# Side-chain changes in a minibinder against a DUF4145 domain-containing protein

A phenylalanine on an exposed strand marked the site on the target, a DUF4145 domain-containing protein. Its backbone paired with a 66-residue minibinder, while its ring lay among the binder's nonpolar side chains. All structures and effects on binding were predicted by computation, and none was measured.

Target sequence: MNYINPVVKLNSFTCPYCNTLAQQIWHEATIRKHRSGDFMFEIGYSEMPTIDKIHISTCQACGEYHLWFNNSMIKPDSTGIPLPAQDMPEGIKLIYIEASEIFSKSPRASAALLRLALQHLCQHLGGDGKNINDDIGKMVKNGLDVRVQKSLDVVRITGNNAVHPGQLDIVDNSDIAARLFGLLNFIVEAMITQPKQIEAFFNELPQGAREAIEKRDA

Starting binder: MSSKYSDEDIDIIVRALVAFADAIMGKVSEGVTLRKVRNPDDGSIDYVDIDSPAYPNTKVRVLIRN

That residue, target Phe41, joined its neighbours Phe39 and Ile43 in backbone hydrogen bonds to the binder's third strand. The binder's first helix covered the adjoining, largely hydrophobic face of the target's strands. Each mutant was made from and compared with the incumbent, the best design at that point.

## Phe20 to Leu and Val60 to Tyr

Binder Phe20, on the helix, sat in a pocket of target Ile31, Phe41, Ile54, Leu67, Phe69 and Ile74. Binder Val60, on the pairing strand, touched target Phe39 and Phe41. The predicted effect of the two changes on binding was unfavorable. Leu20 reached only target Ile54 and Leu67, and Tyr60 only Phe39. Poorer packing around target Phe41 was a likely cause, though either change could have been responsible.

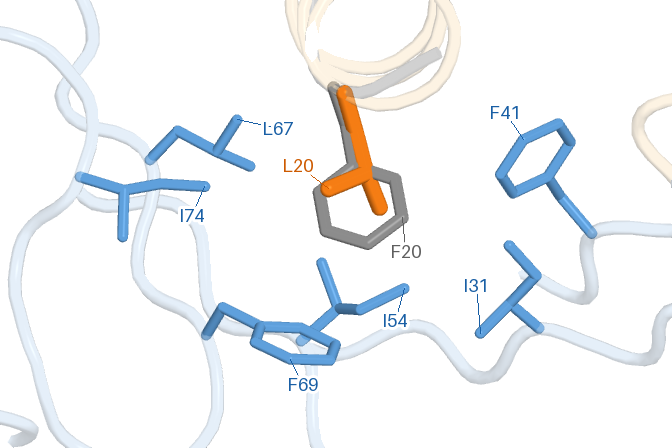
Binder Phe20 (gray) to Leu (orange), with target Ile31, Phe41, Ile54, Leu67, Phe69 and Ile74 in blue. Only one of the repeated predictions is pictured each time, with dashes for its possible hydrogen bonds; some don't hold up in repeat predictions, and the text doesn't count them.

## Phe20 to Ile and Lys59 to Glu

Binder Phe20 filled the pocket, while Lys59, on the pairing strand, contacted target Asp38 and the backbone of Phe39. The mutant was predicted to bind far less tightly than the incumbent. No reliable arrangement of the complex emerged. Isoleucine may have underfilled the pocket, and glutamate may have repelled target Asp38.

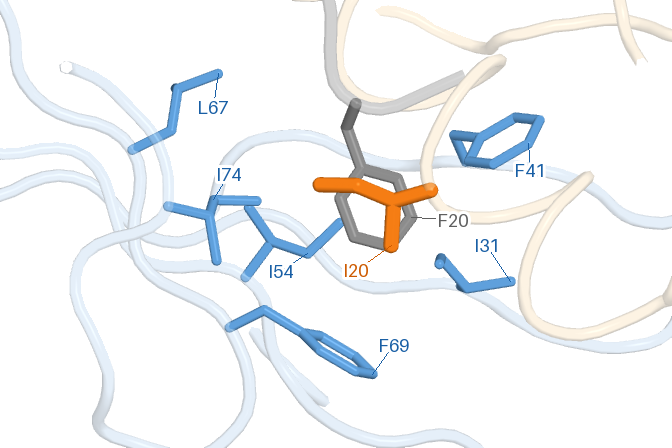
Binder Phe20 to Ile, with target Phe41, Ile54, Phe69 and their neighbours.

## Ile13 to Gln

Binder Ile13, on the helix, rested against target His27, Ile43 and Ile56. Glutamine seemed to diminish predicted affinity sharply. The binder could not be placed with confidence, plausibly because burying a polar amide in this mostly nonpolar patch was costly.

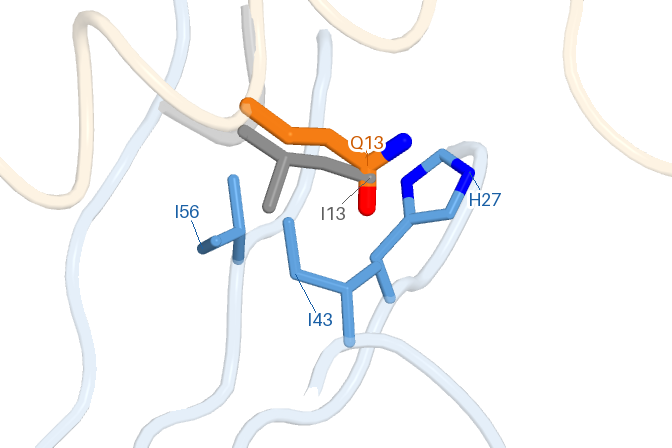
Binder Ile13 to Gln, with target His27, Ile43 and Ile56.

## Lys59 to Arg

Binder Lys59 lay against target Asp38 and made backbone hydrogen bonds with it and Phe39. In the arginine mutant, predicted binding was essentially preserved, and the incumbent stayed. Arg59 made the same contacts, as suited an exchange of long, positive side chains.

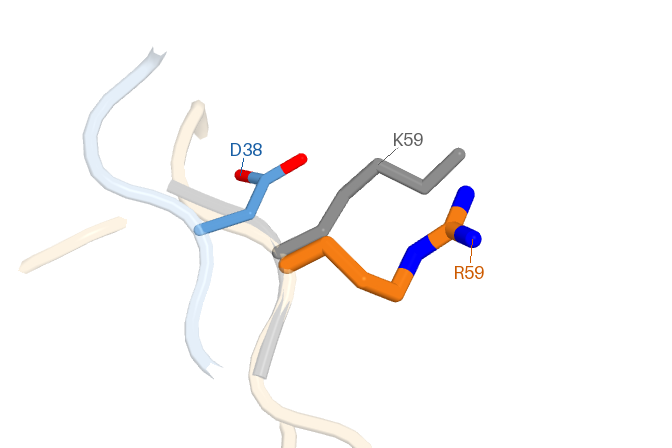
Binder Lys59 to Arg, with target Asp38.

## Ala21 to Leu

Binder Ala21, on the helix, had no lasting contact with the target. Introduced here, leucine improved the predicted affinity, and the mutant became the incumbent. Leu21 reached target Phe39 and Phe41, probably covering aromatic surface that alanine was too short to bury. Binder Tyr5 also gained contact with target Gly44, and binder Arg61 replaced Leu63 against target Met40.

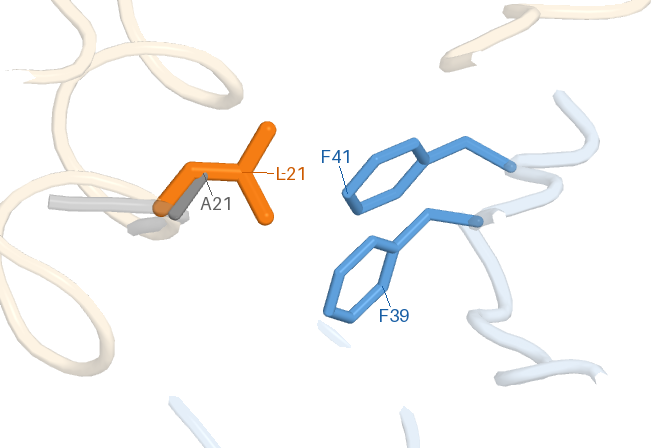
Binder Ala21 to Leu, with target Phe39 and Phe41.

## Leu63 to Arg

Binder Leu63 paired with the backbone of target Phe41 and Ile43 and touched Glu42. With arginine there, the binder was expected to bind about as strongly, and the change was not kept. Arg63 retained the pairing and formed a salt bridge with target Glu42, whose benefit may have been offset by the cost of shedding water.

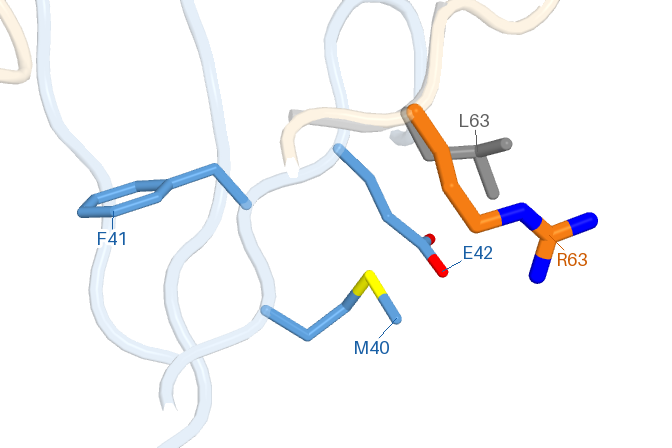
Binder Leu63 to Arg, with target Met40, Phe41 and Glu42.

## Asp11 to Glu

Binder Asp11, on the helix, made no persistent target contact. The computed effect of glutamate on binding was negligible, and the incumbent stood. Glu11 likewise stayed clear of the target. Binder Phe20 lost contact with target Leu67 at no evident cost.

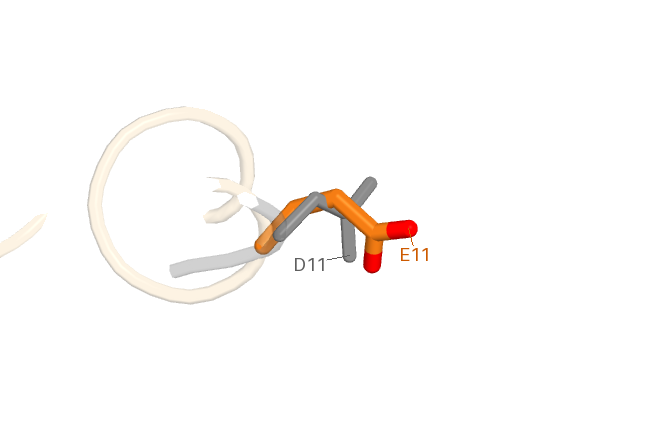
Binder Asp11 to Glu, with no target residue near enough to be drawn.

## Val60 to Ile

Binder Val60 lay against target Phe39 and Phe41. The modelled complex with isoleucine was about as tight as the incumbent's, so valine remained. Ile60 met the same rings, and its extra carbon apparently added little.

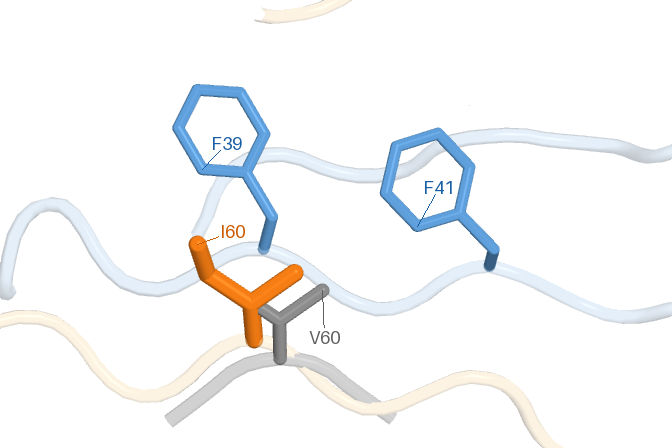
Binder Val60 to Ile, with target Phe39 and Phe41.

## Leu63 to Val

Binder Leu63 touched target Glu42 between its backbone bonds to Phe41 and Ile43. Valine seemed to leave predicted affinity intact and was not adopted. Val63 kept those bonds and took over contact with target Met40 from binder Arg61. Together with the arginine mutant, this suggested that the backbone mattered most here.

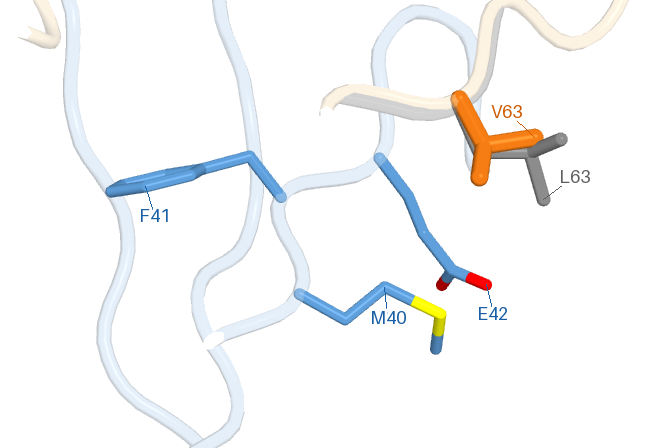
Binder Leu63 to Val, with target Met40, Phe41 and Glu42 and the old binder overlaid on the new pose.

## Arg65 to Ser

Binder Arg65, near the end of the pairing strand, formed a salt bridge with target Glu42, paired with Ile43 and touched Gly44. In the serine mutant, predicted binding was diminished. Ser65 kept these partners but offered target Glu42 a hydrogen bond in place of the salt bridge. Its small side chain probably could not compensate for the lost charge pair.

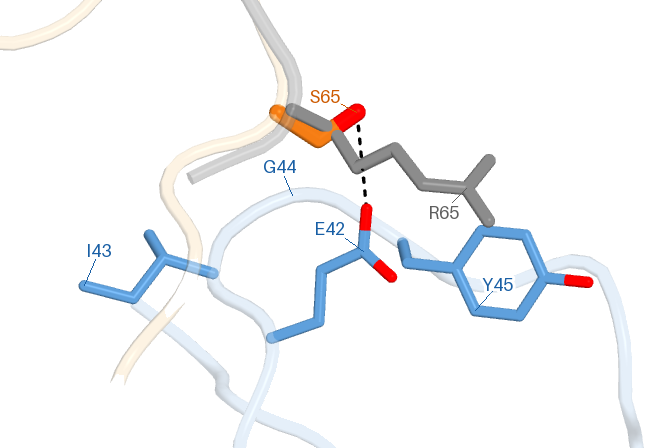
Binder Arg65 to Ser, with target Glu42, Ile43, Gly44 and Tyr45.

## Phe20 to Tyr and Tyr47 to His

Binder Phe20 occupied the hydrophobic pocket, whereas Tyr47, on the second strand, had no stable target contact. Introduced together, the changes gave an improved predicted affinity, and both were carried forward. Tyr20 kept most pocket contacts, exchanging target Ile74 for Leu83, while His47 stayed outside the interface. The longer aromatic side chain may have fitted better, but neither change was tested alone.

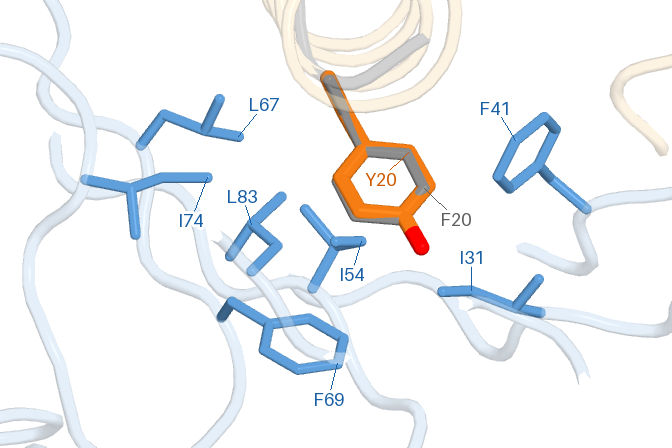
Binder Phe20 to Tyr, with target residues including Phe41, Ile74 and Leu83 and the old binder overlaid on the new pose.

## Arg65 to His

In the new incumbent, binder Arg65 formed its salt bridge with target Glu42 and lay along Ile43, Gly44 and Tyr45. With histidine there, the binder was predicted to bind more strongly, and this mutant became the incumbent. His65 kept the backbone pairing, hydrogen-bonded to target Glu42 and packed along the stretch from Glu42 to Tyr45. A compact polar ring may have suited this surface better than flexible arginine or small serine. Elsewhere, binder Tyr5 gained a hydrogen bond to the backbone of target Gly44, and binder Arg15 and Arg61 met target Tyr65 and Met40, respectively.

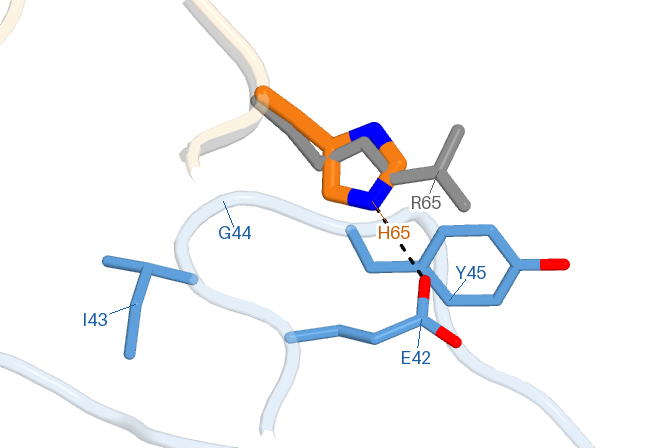
Binder Arg65 to His, with target Glu42 through Tyr45 and the old binder overlaid on the new pose.

## Ser52 to Gly and His65 to Arg

Binder Ser52 lay in a loop outside the interface, and His65 lay along target Glu42 through Tyr45. In the double mutant, computed binding was greatly diminished. Arg65 regained the salt bridge with target Glu42 but packed only against Gly44 and approached the positive target Arg32. Gly52 made no lasting contact. Charge repulsion and reduced packing may have contributed, as may a loop loosened by glycine.

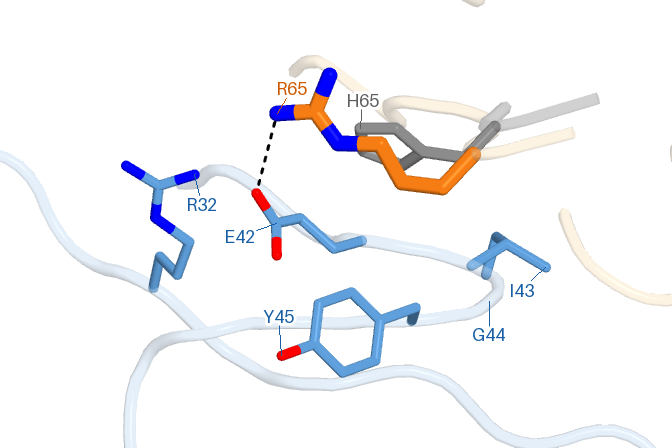
Binder His65 to Arg, with target Arg32 and Glu42 through Tyr45.

## Ala16 to Ile and Tyr20 to Gln

On the binder helix, Ala16 sat against target Ile56 and Tyr65, and Tyr20 filled the pocket. The predicted effect on binding was strongly unfavorable. The binder shifted, bringing Ile16 onto target Ile54 and Phe69, while Gln20 only grazed target Lys53 and Phe69. Binder Tyr5 moved to target Ile56 and Tyr65. Crowding at position 16, loss of the ring at position 20, or both probably displaced the helix.

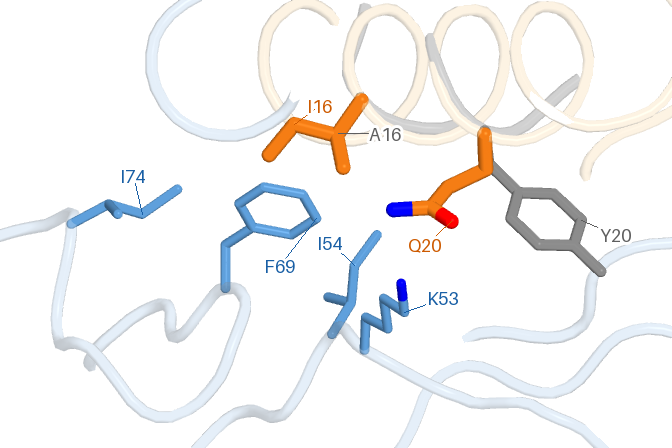
Binder Ala16 to Ile and Tyr20 to Gln, with target Lys53, Ile54, Phe69 and Ile74 and the old binder overlaid on the new pose.

## Lys59 to Arg

Binder Lys59 still contacted target Asp38 and paired with Phe39. The arginine mutant was predicted to bind about as tightly as the incumbent, which was retained. This time Arg59 added a salt bridge with target Asp38, perhaps too exposed to water to contribute much.

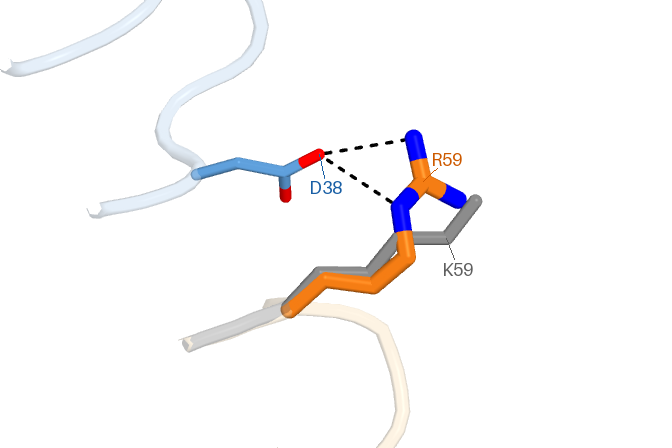
Binder Lys59 to Arg, with target Asp38 and the old binder overlaid on the new pose.

## Asp9 to Leu and Tyr20 to Asp

Binder Asp9, early in the helix, touched target His27, and binder Tyr20 met target Ile31, Phe41, Ile54, Leu67 and Phe69. The changes seemed to diminish predicted affinity severely. No dependable model of the complex resulted. A charge in the hydrophobic pocket was a plausible cause, although a contribution from Leu9 could not be excluded.

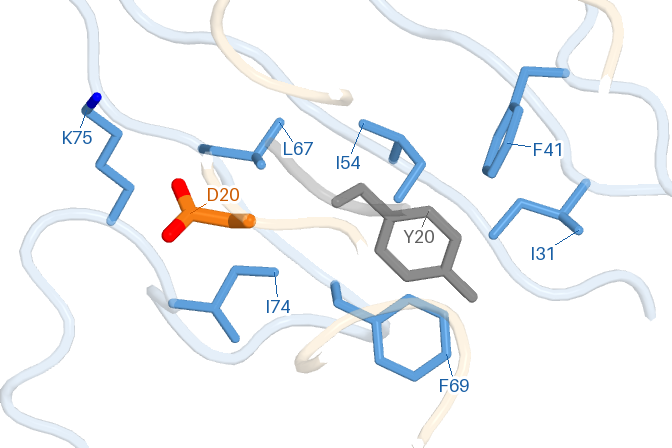
Binder Tyr20 to Asp, with target residues including Phe41, Ile54, Phe69 and Lys75.

## Ile12 to Ala and Tyr20 to Leu

Binder Ile12, on the helix, leaned on target Tyr65, while Tyr20 occupied the pocket. In this mutant, predicted binding was much diminished. The binder's position was left uncertain. Shrinking both side chains presumably removed too much hydrophobic packing, though their shares could not be separated.

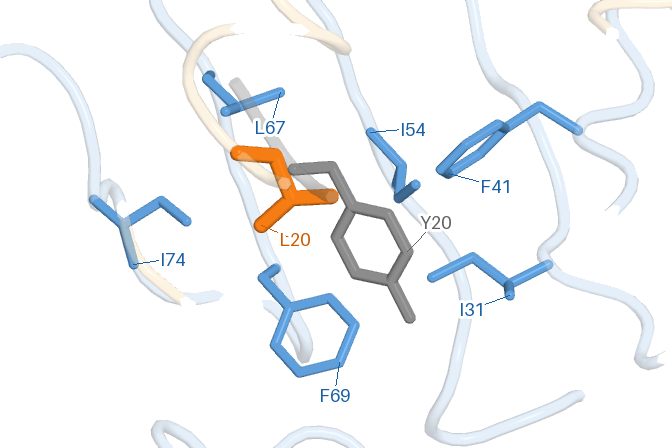
Binder Tyr20 to Leu, with target Ile31, Phe41, Ile54, Leu67, Phe69 and Ile74.

## The final design and what the predictions favored

The best design carried Phe20 to Tyr, Ala21 to Leu, Tyr47 to His and Arg65 to His. It was predicted to bind far better than the starting binder, with a confidently modelled interface.

Final binder: MSSKYSDEDIDIIVRALVAYLDAIMGKVSEGVTLRKVRNPDDGSIDHVDIDSPAYPNTKVRVLIHN

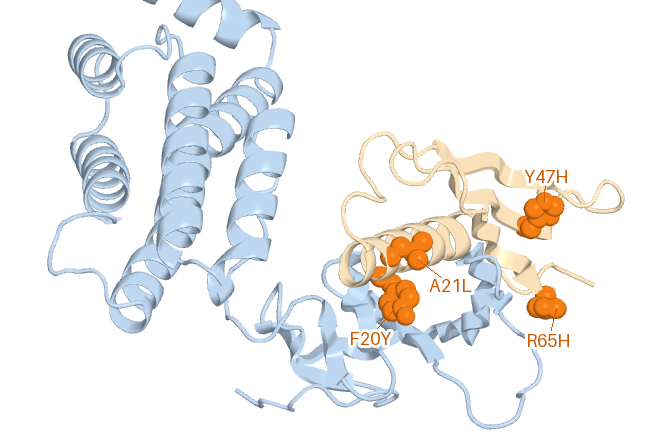
The final complex, with the target in pale blue, the binder in pale orange and side chains differing from the start as orange spheres.

The predictions favored a binder helix with a closely fitted hydrophobic face: isoleucine at position 13, leucine at 21 over target Phe39 and Phe41, and an aromatic ring at 20 in the pocket. Every mutant lacking that ring fared worse, although each carried a second change. Small Ala16 and bulkier Ile12 appeared worth keeping, with the same caveat.

They also favored a strand, binder positions 59 to 65, paired with the backbone of target Phe39, Phe41 and Ile43. Valine or isoleucine served at 60, lysine or arginine at 59, and varied side chains at 63, while histidine did best at 65. Added salt bridges brought no clear predicted gain. The features to avoid appeared to be polar or charged groups on the hydrophobic face, an underfilled pocket, and possibly like charges beside target Asp38 or Arg32.